# Reshaping a minibinder against a shikimate dehydrogenase domain protein

The starting design is a 77-residue minibinder that lays a face of β-strands across helices and loops of its target, a shikimate dehydrogenase substrate binding N-terminal domain-containing protein from Pseudonocardiaceae. All structures and binding outcomes here are computed predictions, and none has been measured.

Target sequence: MTTTVLDPELLGSPSTTYRAGLIGSGITTSASPLLHETEAAAHGIRAAFALLDLDELGHGVEVLGGVLREVRAAGWQGVTVTHPAKQTIIPLLDAITPDAAAIGAVNTVVFDQGHAIGHNTDWSGYARSLRTCLPGGLADDDLRSVVLVGAGGAGSAVAHALLSIGVAHLWVVDIDHDRASAPAATLRRRHQDRTVRTGRPDDLPALLTGATGVANASPVGMTGHEGHPVPASALHPGLWVSDIVYRPRRTALLIGAERAGCRVLGGGPMVVLQAADGFEVLTGRRADADRMLSRFEATHP

Starting binder: MKLKLPDGTEVVVYLPLSEEIEIDLSEIDEDSYVISSSDKYLMITVDYDGNEYFVFIEKDEDGEKISAKAFKIDEED

In silico complex, binder last:
């Protein structure tokens, strides 16, 4: 006899046409319910988007398996997935997309004809945020040489995005140099017309001198993890600067980059645009990115 | 799939499509695969015989492999 994992109230009503939820830890303030439910309403769809908090449900593959089994049996369209389950959910799936495999992480699971299929929309959300929300636009010259700080799960998705939009030379820098080597090797195999190299934090001044862009995908600069992920003196007006941290909306990196004359992009657009792509995966409906961005900005000034 | 790791360890890995495949990583080009390891899992990407495979192996607290799953990676339309 299998013990049920989820409170029945979290499963929602069968009369609700779009049912999904976010699996993760530390998710109580997530924007995901707002983003998915308001976009569904704009499509005339009744929706319920739950928070499935592993800090309350428990951790481990048995809990994840139970969650997937119960939401599938309840008729959900799928789930979205964040830290710490983006990797550990993978063995519970029937298939993963090429992009999810290249990244080594899944942030969206859709149920299709009884099969659980893993996707990653972090990379596509970041790519679109950079292409459409960077002040001044993104020119070919902006893609010649880019430095990425952070090689974790979010960093791997950002690296994949950068290479996919045409970055010619990517440097992946992580405080744990060994952590960067396997993601870099995987991406080099996937993106054979690009160069992907690793560097150390001490390399950042030299790397940034020649770079056209720098992206932070480390936790440095978020609330509770204050700091500046690159030496502030290495910033110059020839760089565009992106930070996937969105709490605070203006990180120390972005403030310093503005003072140095850089074009800047905060993490808010990526949050929205990965959810837009996730909405499409889960519902089959094209999300209106401008509407979703406007709603996010109105509620997260 | 039966997968032989560079350290000689053999892992029998479930493929959803019931294909029988044996891959010995020590006998293929090192540029054809990547192993990413943590204290809780291994992830392996491997190009073999014109196909891409993704393998996820769970480890217990002693580092022993307790389960494994493989995916044949198809191109999206």
């Amino acid at each position: 006899m299998t013990t049920t994992v989820l409170d029945p109230e979290l499963l929602g009503s069968p009369s609700t046409t779009y049912r999904a939820g976010l699996i993760g830890s530390g998710i109580t303030t997530s924007a995901s319910p707002l983003l998915h439910e308001t976009e569904a309403a704009a499509h005339g769809i009744r929706a319920a988007f739950a928070l499935l908090d592993l800090d309350e449900l428990g951790h481990g593959v048995e809990v994840l398996g139970g969650v997937l089994r119960e939401v599938r049996a309840a008729g959900w369209q799928g789930v979205t997935v964040t830290h710490p389950a983006k990797q550990t959910i993978i063995p519970l799936l029937d298939a993963i997309t090429p992009d999810a495999a290249a990244i080594g992480a899944v942030n969206t699971v859709v149920f299709d004809q009884g099969h659980a299929i893993g996707h990653n929309t972090d990379w596509s959300g970041y790519a679109r945020s950079l292409r459409t929300c960077l002040p001044g636009g993104l020119a070919d010259d902006d893609l010649r040489s880019v430095v990425l700080v952070g090689a974790g799960g979010a960093g791997s998705a950002v690296a994949h995005a950068l290479l996919s939009i045409g970055v010619a030379h990517l440097w992946v820098v992580d405080i744990d140099h060994d952590r960067a080597s396997a993601p870099a090797a995987t991406l080099r195999r996937r993106h054979q017309d690009r160069t992907v190299r690793t560097g150390r934090p001490d390399d950042l001044p030299a790397l940034l001198t020649g770079a056209t862009g720098v992206a932070n995908a480390s936790p440095v600069g978020m609330t509770g993890h204050e700091g500046h992920p690159v030496p502030a003196s290495a910033l110059h007006p020839g760089l565009w600067v992106s930070d996937i941290v969105y709490r605070p909306r203006r990180t120390a990196l972005l403030i310093g980059a503005e003072r140095a004359g850089c074009r800047v992009l905060g993490g808010g657009p990526m949050v929205v645009l990965q959810a837009a792509d996730g909405f499409e995966v889960l519902t089959g409906r094209r999300a209106d990115a401008d509407r979703m961005l406007s709603r996010f900005e109105a509620t997260h000034p | 799939m039966k997968l032989k790791l560079p350290d000689g360890t053999e892992v029998v890995v479930y493929l959803p499509l019931s294909e029988e495949i044996e891959i010995d990583l020590s006998e293929i080009d090192e540029d054809s695969y990547v192993i990413s390891s943590s204290d809780k899992y291994l992830m392996i990407t491997v190009d073999y015989d014109g196909n891409e495979y993704f393998v996820f192996i769970e480890k217990d607290e002693d580092g022993e492999k307790i389960s494994a799953k493989a995916f044949k990676i198809d191109e999206e339309d």

In one part of the interface, binder Phe54 rests on target Ile90, Ile96 and Ala101, while binder Phe71 covers target Ile90 and the stretch from Leu93 to Ile96. Binder Ile73 meets target Ile96, Pro98 and Ala101. Binder Tyr41, Met43 and Phe56 gather around target Gln87, and binder Lys69 lies against target Pro91 while hydrogen bonding to the Leu93 backbone.

The other part is polar: target Arg189, on a helix, forms a hydrogen bond with binder Thr45 and a salt bridge with binder Asp47.

Every mutation below is in the binder. Each variant is made from, and compared with, the best design so far.

## Asp31Asn + Met43Glu + Glu75Ser

Predicted affinity is lower with Asp31Asn + Met43Glu + Glu75Ser, so the starting design stays. Binder Met43 lies against target Gln87 and Gly104, whereas glutamate keeps only Gly104. In the binder's loops, position 31 still grazes target Arg189 and position 75 loses a faint contact with target Pro98. Replacing a greasy side chain with a charge at 43 is a plausible cost, though it is not tested alone.

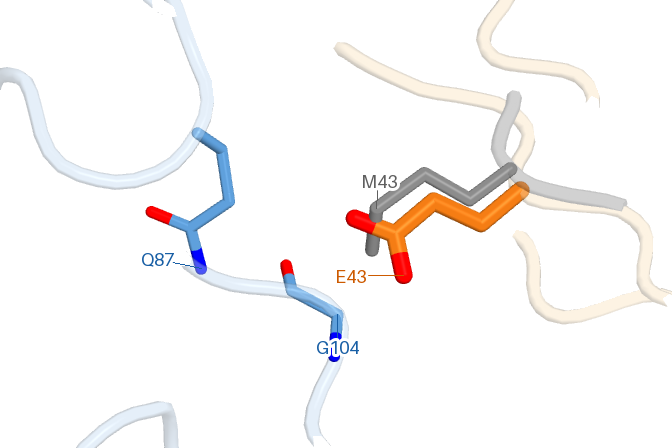
Met43Glu beside target Gln87 and Gly104, with the old side chain gray, the new one orange and target residues blue. These views use one predicted model apiece and draw its polar contacts as dashes; the discussion ignores those that don't recur across predictions.

## Tyr41Phe + Phe54Gly

Tyr41Phe + Phe54Gly is expected to be a much weaker binder and is discarded. No reliable pose emerges, so only the old contacts can guide us. Binder Tyr41, next to target Gln87, loses just a hydroxyl. Glycine at 54 removes the whole ring that covers target Ile90, Ile96 and Ala101, making it the likelier cause.

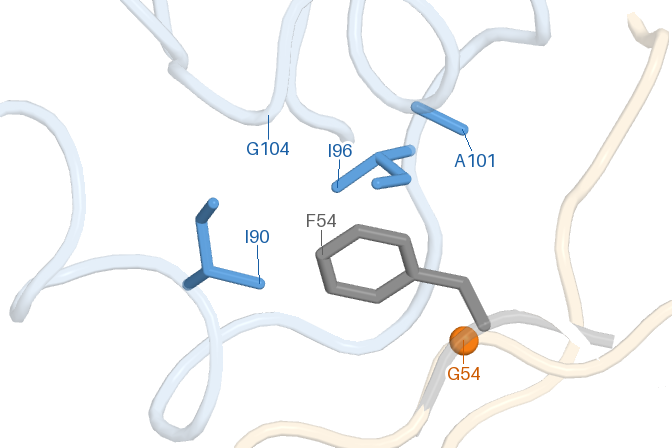
Phe54Gly with target Ile90, Ile96, Ala101 and Gly104.

## Ile35Met + Tyr41Lys + Phe54Lys

With Ile35Met + Tyr41Lys + Phe54Lys, predicted affinity is far lower, and none is kept. The binder cannot be placed with confidence. Its original Ile35 only skims target Ala182, but both aromatic rings make real contacts. Lysine at 54 would bring a charge into a nonpolar patch, probably shedding water with little in return.

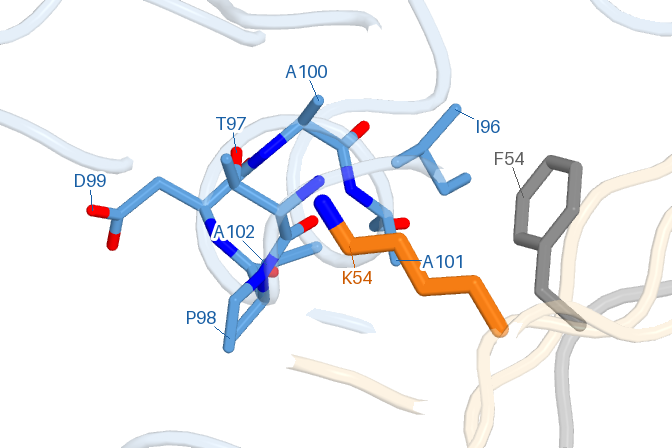
Phe54Lys, laid onto the earlier pose, with target residues Ile96 through Ala102.

## Tyr33Leu + Lys69Met

The prediction for Tyr33Leu + Lys69Met is much weaker binding, and the pair is dropped. Binder position 33 gives up a marginal contact with target Arg189. Met69 loses the hydrogen bond to the target's Leu93 backbone and hardly reaches Pro91. Methionine resembles lysine's hydrocarbon stem but lacks its amino group, which suggests that the hydrogen-bonding tip matters.

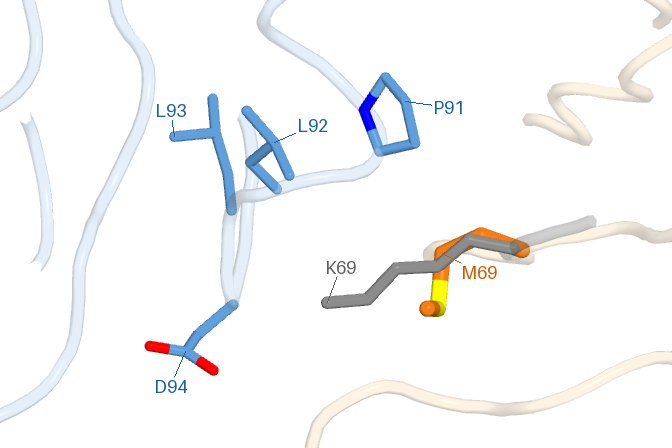
Lys69Met near target Pro91, Leu92, Leu93 and Asp94.

## Ser32Pro + Met43Gln

Ser32Pro + Met43Gln lowers predicted affinity and is set aside. Binder Gln43 gains a hydrogen bond to the backbone of target Gly104 but leaves Gln87. Binder Pro32 brushes the target helix, where Arg189 gains contacts with binder Tyr33 and Glu52. These gains do not explain the decline. Both replacements of Met43 lose Gln87, which may count for more, and proline may also strain its loop.

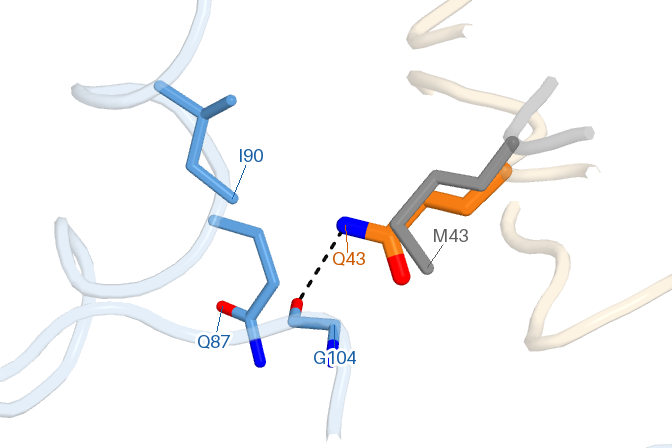
Met43Gln with target Gln87, Ile90 and Gly104.

## Val34Ile + Lys69Glu

A far weaker binder is expected from Val34Ile + Lys69Glu, which is not retained. Its pose is uncertain. Isoleucine adds bulk where binder Val34 lightly meets target Ala182, Thr186 and Arg189. Glutamate at 69 cannot donate lysine's hydrogen bond and may be repelled by the target's backbone carbonyls.

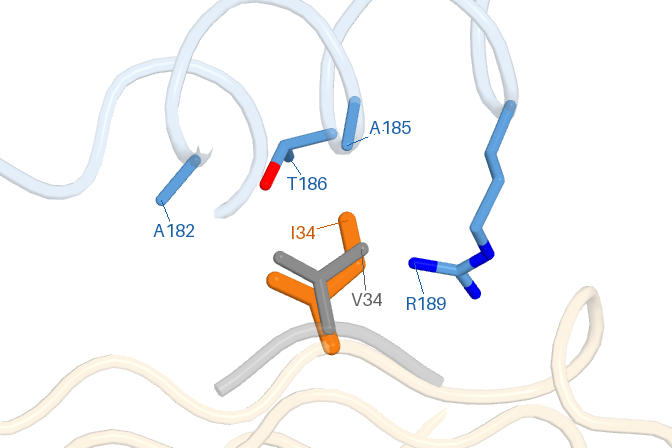
Val34Ile, laid onto the earlier pose, with target Ala182, Ala185, Thr186 and Arg189.

## Thr45Val + Asp47Gln

Thr45Val + Asp47Gln has lower predicted affinity, leaving the starting design in place. Valine removes the hydroxyl that bonds to target Arg189, and glutamine removes the charge that pairs with it. Neither new residue holds a steady contact. Binder Tyr33 settles against target Thr186 and Arg189, apparently without making up the difference.

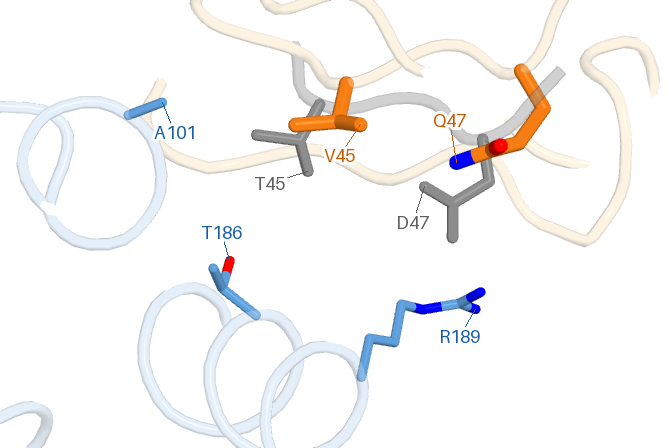
Thr45Val + Asp47Gln with target Ala101, Thr186 and Arg189.

## Pro16Arg + Phe54Tyr

Predicted affinity falls sharply with Pro16Arg + Phe54Tyr, and both are rejected. There is no dependable pose. Binder Pro16 has only a glancing contact with target Asp94, although replacing it could alter its loop. Tyrosine preserves the ring at 54, so the nonpolar patch may have no room or partner for an added hydroxyl.

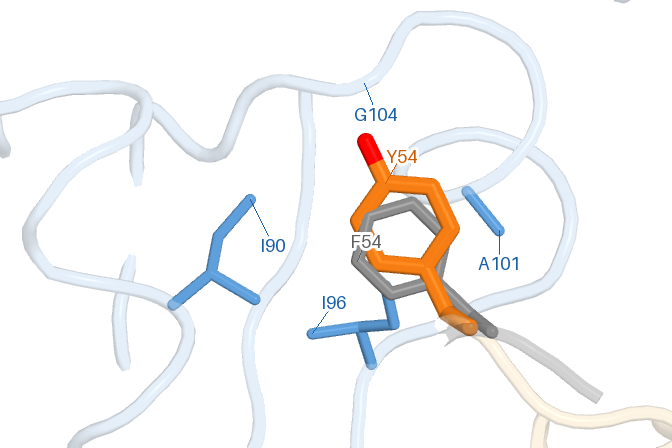
Phe54Tyr among target Ile90, Ile96, Ala101 and Gly104.

## Val34Ser + Phe54His

Val34Ser + Phe54His is predicted to bind much more weakly and is left behind. Again the binder has no trustworthy placement. Serine changes a light contact with the target helix, while histidine offers target Ile90 and Ile96 a smaller, more polar ring. Every replacement of Phe54 accompanies a large loss, which implicates that position even though it never changes alone.

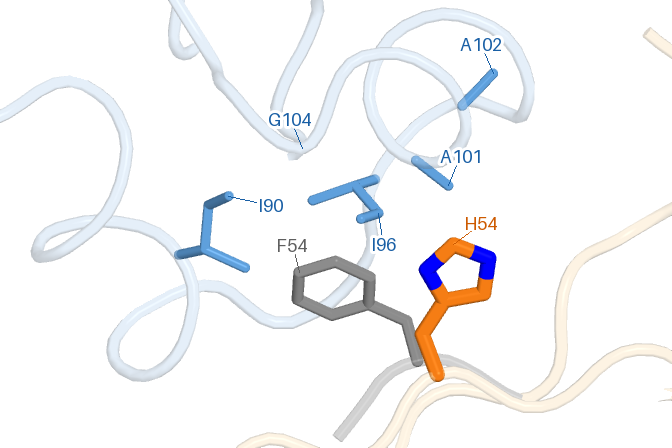
Phe54His with target Ile90, Ile96, Ala101, Ala102 and Gly104.

## Ser36Glu + Glu52Tyr

Predicted affinity is higher with Ser36Glu + Glu52Tyr, which becomes the best design so far. Binder Ser36 scarcely reaches target Ala182, but the longer glutamate lies against both Ala182 and Pro183. Binder Glu52 has no steady partner, whereas tyrosine rests on target Arg190, as aromatic rings often do with arginine. Arg190 also gains salt bridges to binder Asp47 and Glu75. The pair seems to broaden the hold on this helix, and either mutation could be responsible.

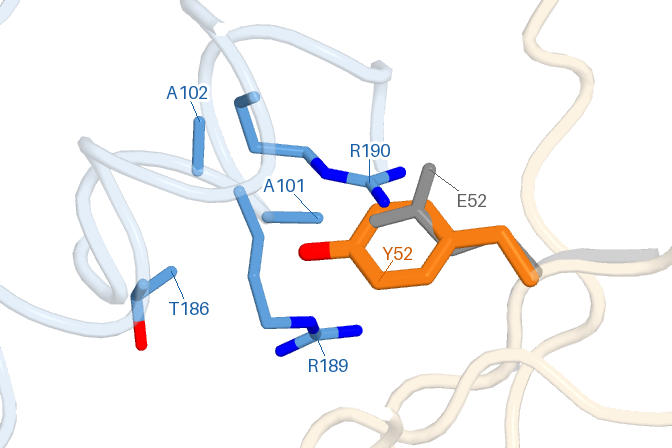
Glu52Tyr with target Ala101, Ala102, Thr186, Arg189 and Arg190.

## Phe71Tyr + Glu75Gln

Phe71Tyr + Glu75Gln gives much lower predicted affinity and is not carried forward. Binder Tyr71 adds hydrogen bonds to the backbone of target Ile90 and Leu93 but stops packing against Leu93 and Ile96. Binder Gln75 loses the salt bridge to target Arg190. The new bonds, which may merely replace bonds to water, seem not to repay these losses.

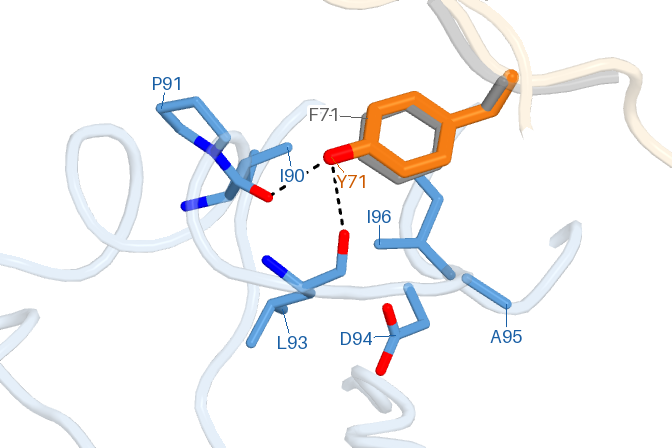
Phe71Tyr with target Ile90, Pro91 and Leu93 through Ile96.

## Val34Leu + Phe56Met + Ile73Val

Val34Leu + Phe56Met + Ile73Val is expected to be a far weaker binder and is discarded. Binder Leu34 trades target Ala182 and Arg189 for Thr186, Met56 keeps the same partners, and the shorter Val73 no longer reaches target Ile96. Binder Glu36 also leaves target Pro183, and binder Tyr41 moves from target Gln87 to Thr88. Several small losses of fit may be adding up.

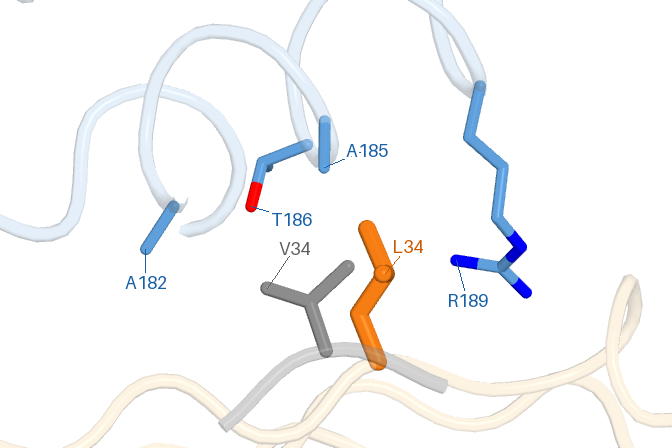
Val34Leu facing target Ala182, Ala185, Thr186 and Arg189.

## Leu17Ser + Val34Ser + Phe56Tyr

Leu17Ser + Val34Ser + Phe56Tyr is expected to be a stronger binder and takes over as the best design so far. Where binder Val34 only packs against the helix, serine hydrogen bonds to target Thr186 and Arg189. Binder Thr45 gains a bond to Thr186 as well. Binder Tyr56 keeps target Pro91 and exchanges Gln87 and Ile90 for Thr88, while position 17 has no steady contact either way.

The polar network is a likely contributor, though it is not isolated. Serine's presence here also suggests that histidine drives the earlier loss with Val34Ser + Phe54His, bearing in mind that the background has changed.

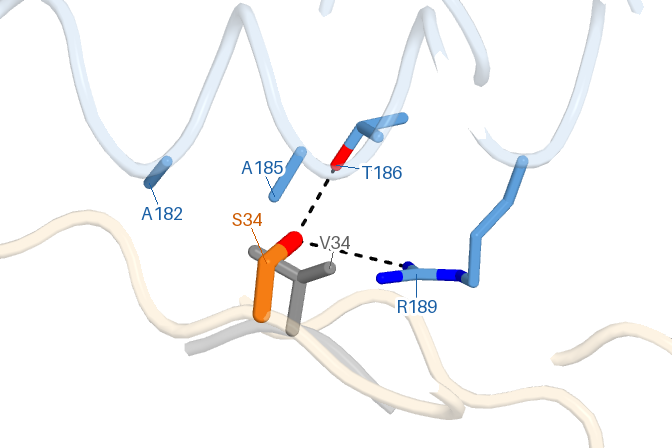
Val34Ser with target Ala182, Ala185, Thr186 and Arg189.

## Lys69Glu + Asp74Glu

With Lys69Glu + Asp74Glu, predicted affinity is far lower, so neither is kept. Binder Lys69 bonds to the backbone of target Pro91 and Leu93. Glu69 instead pairs with target Arg295 in a different pose, and binder position 74 loses its slight contact with target Pro98. The new salt bridge probably signals that the original fit has been disrupted.

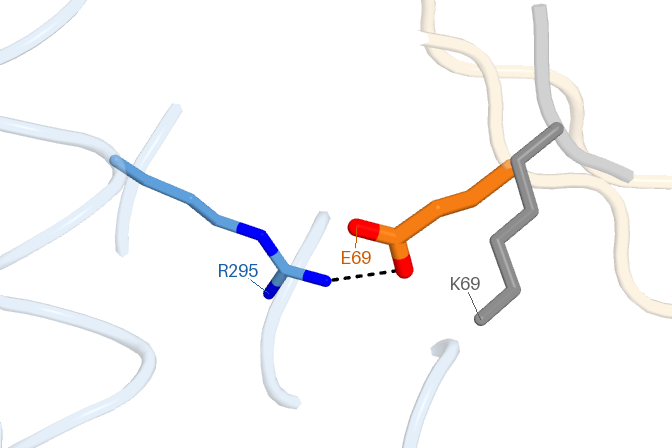
Lys69Glu and target Arg295, with the old binder laid onto the new pose.

## Thr45Arg + Ile73Gly

Weaker binding is predicted for Thr45Arg + Ile73Gly, and the pair is dropped. Binder Thr45 bonds to target Thr186 and Arg189. Arginine reaches the target's Ala101 backbone instead, but brings positive charge close to Arg189 and Arg190. Gly73 abandons target Ile96, Pro98 and Ala101. The pose shifts, and despite some new contacts, binder Ser34 loses its hydrogen bonds. Both repulsion and lost packing may contribute.

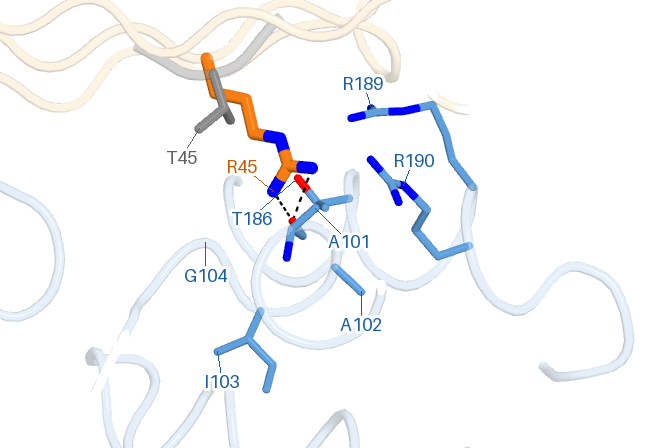
Thr45Arg near target Ala101 through Gly104, Thr186, Arg189 and Arg190, with the old binder laid onto the new pose.

## Thr45Asn + Lys65Pro

Thr45Asn + Lys65Pro raises predicted affinity, and both are kept. Binder Asn45 still lies against target Thr186 and bonds through its backbone to Arg189, but threonine's side-chain hydrogen bonds are gone. Binder position 65 has no steady target contact before or after. The contacts do not explain the gain; proline might stiffen its loop.

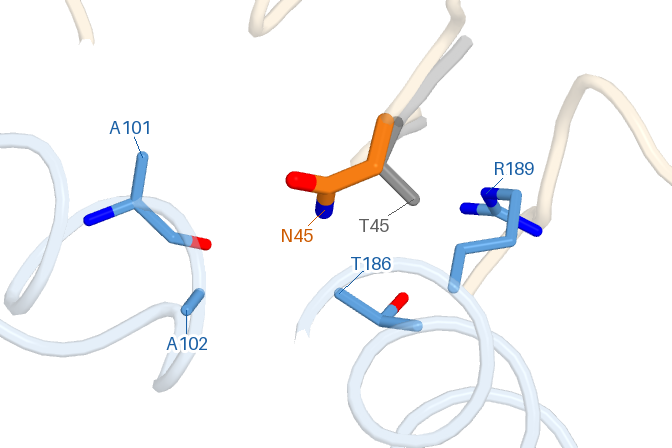
Thr45Asn with target Ala101, Ala102, Thr186 and Arg189.

## The final design

The best design overall carries Leu17Ser + Val34Ser + Ser36Glu + Thr45Asn + Glu52Tyr + Phe56Tyr + Lys65Pro. Its predicted affinity is far higher than the starting design's, and its interface is modelled with confidence.

Final binder: MKLKLPDGTEVVVYLPSSEEIEIDLSEIDEDSYSIESSDKYLMINVDYDGNYYFVYIEKDEDGEPISAKAFKIDEED

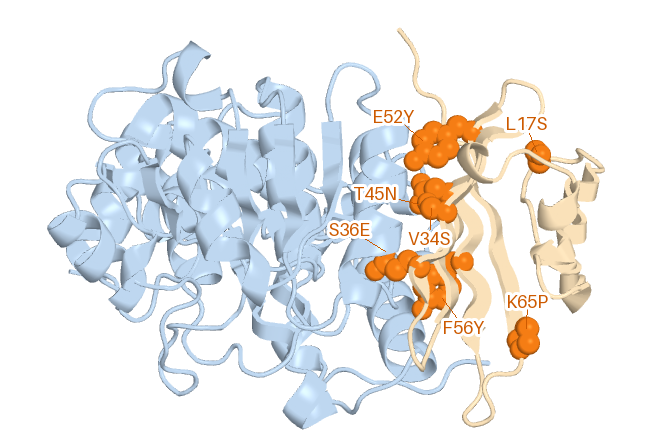
The final complex, with the target pale blue, the binder pale orange and side chains that differ from the start as orange spheres.

## What this target wants from a binder

Because the mutations always come in groups, preferences at single positions are inferences. Around target Ile90, Ile96 and Ala101, the predictions favor nonpolar cover from binder Phe54, Phe71 and Ile73. Nearby, they favor Lys69 as a donor to the target backbone, with Met43 and aromatic rings at 41 and 56 around target Gln87.

Along the target helix from Ala182 to Arg190, they favor a more polar binder surface: a small hydrogen-bonding serine at 34, the reach of glutamate at 36, a neutral polar residue at 45, tyrosine at 52, and acids at 47 and 75 to pair with the arginines.

They disfavor removing the ring or adding polarity at binder position 54, replacing Lys69, making 43 or 71 more polar, shortening Ile73, and neutralizing the acids or adding positive charge beside target Arg189 and Arg190.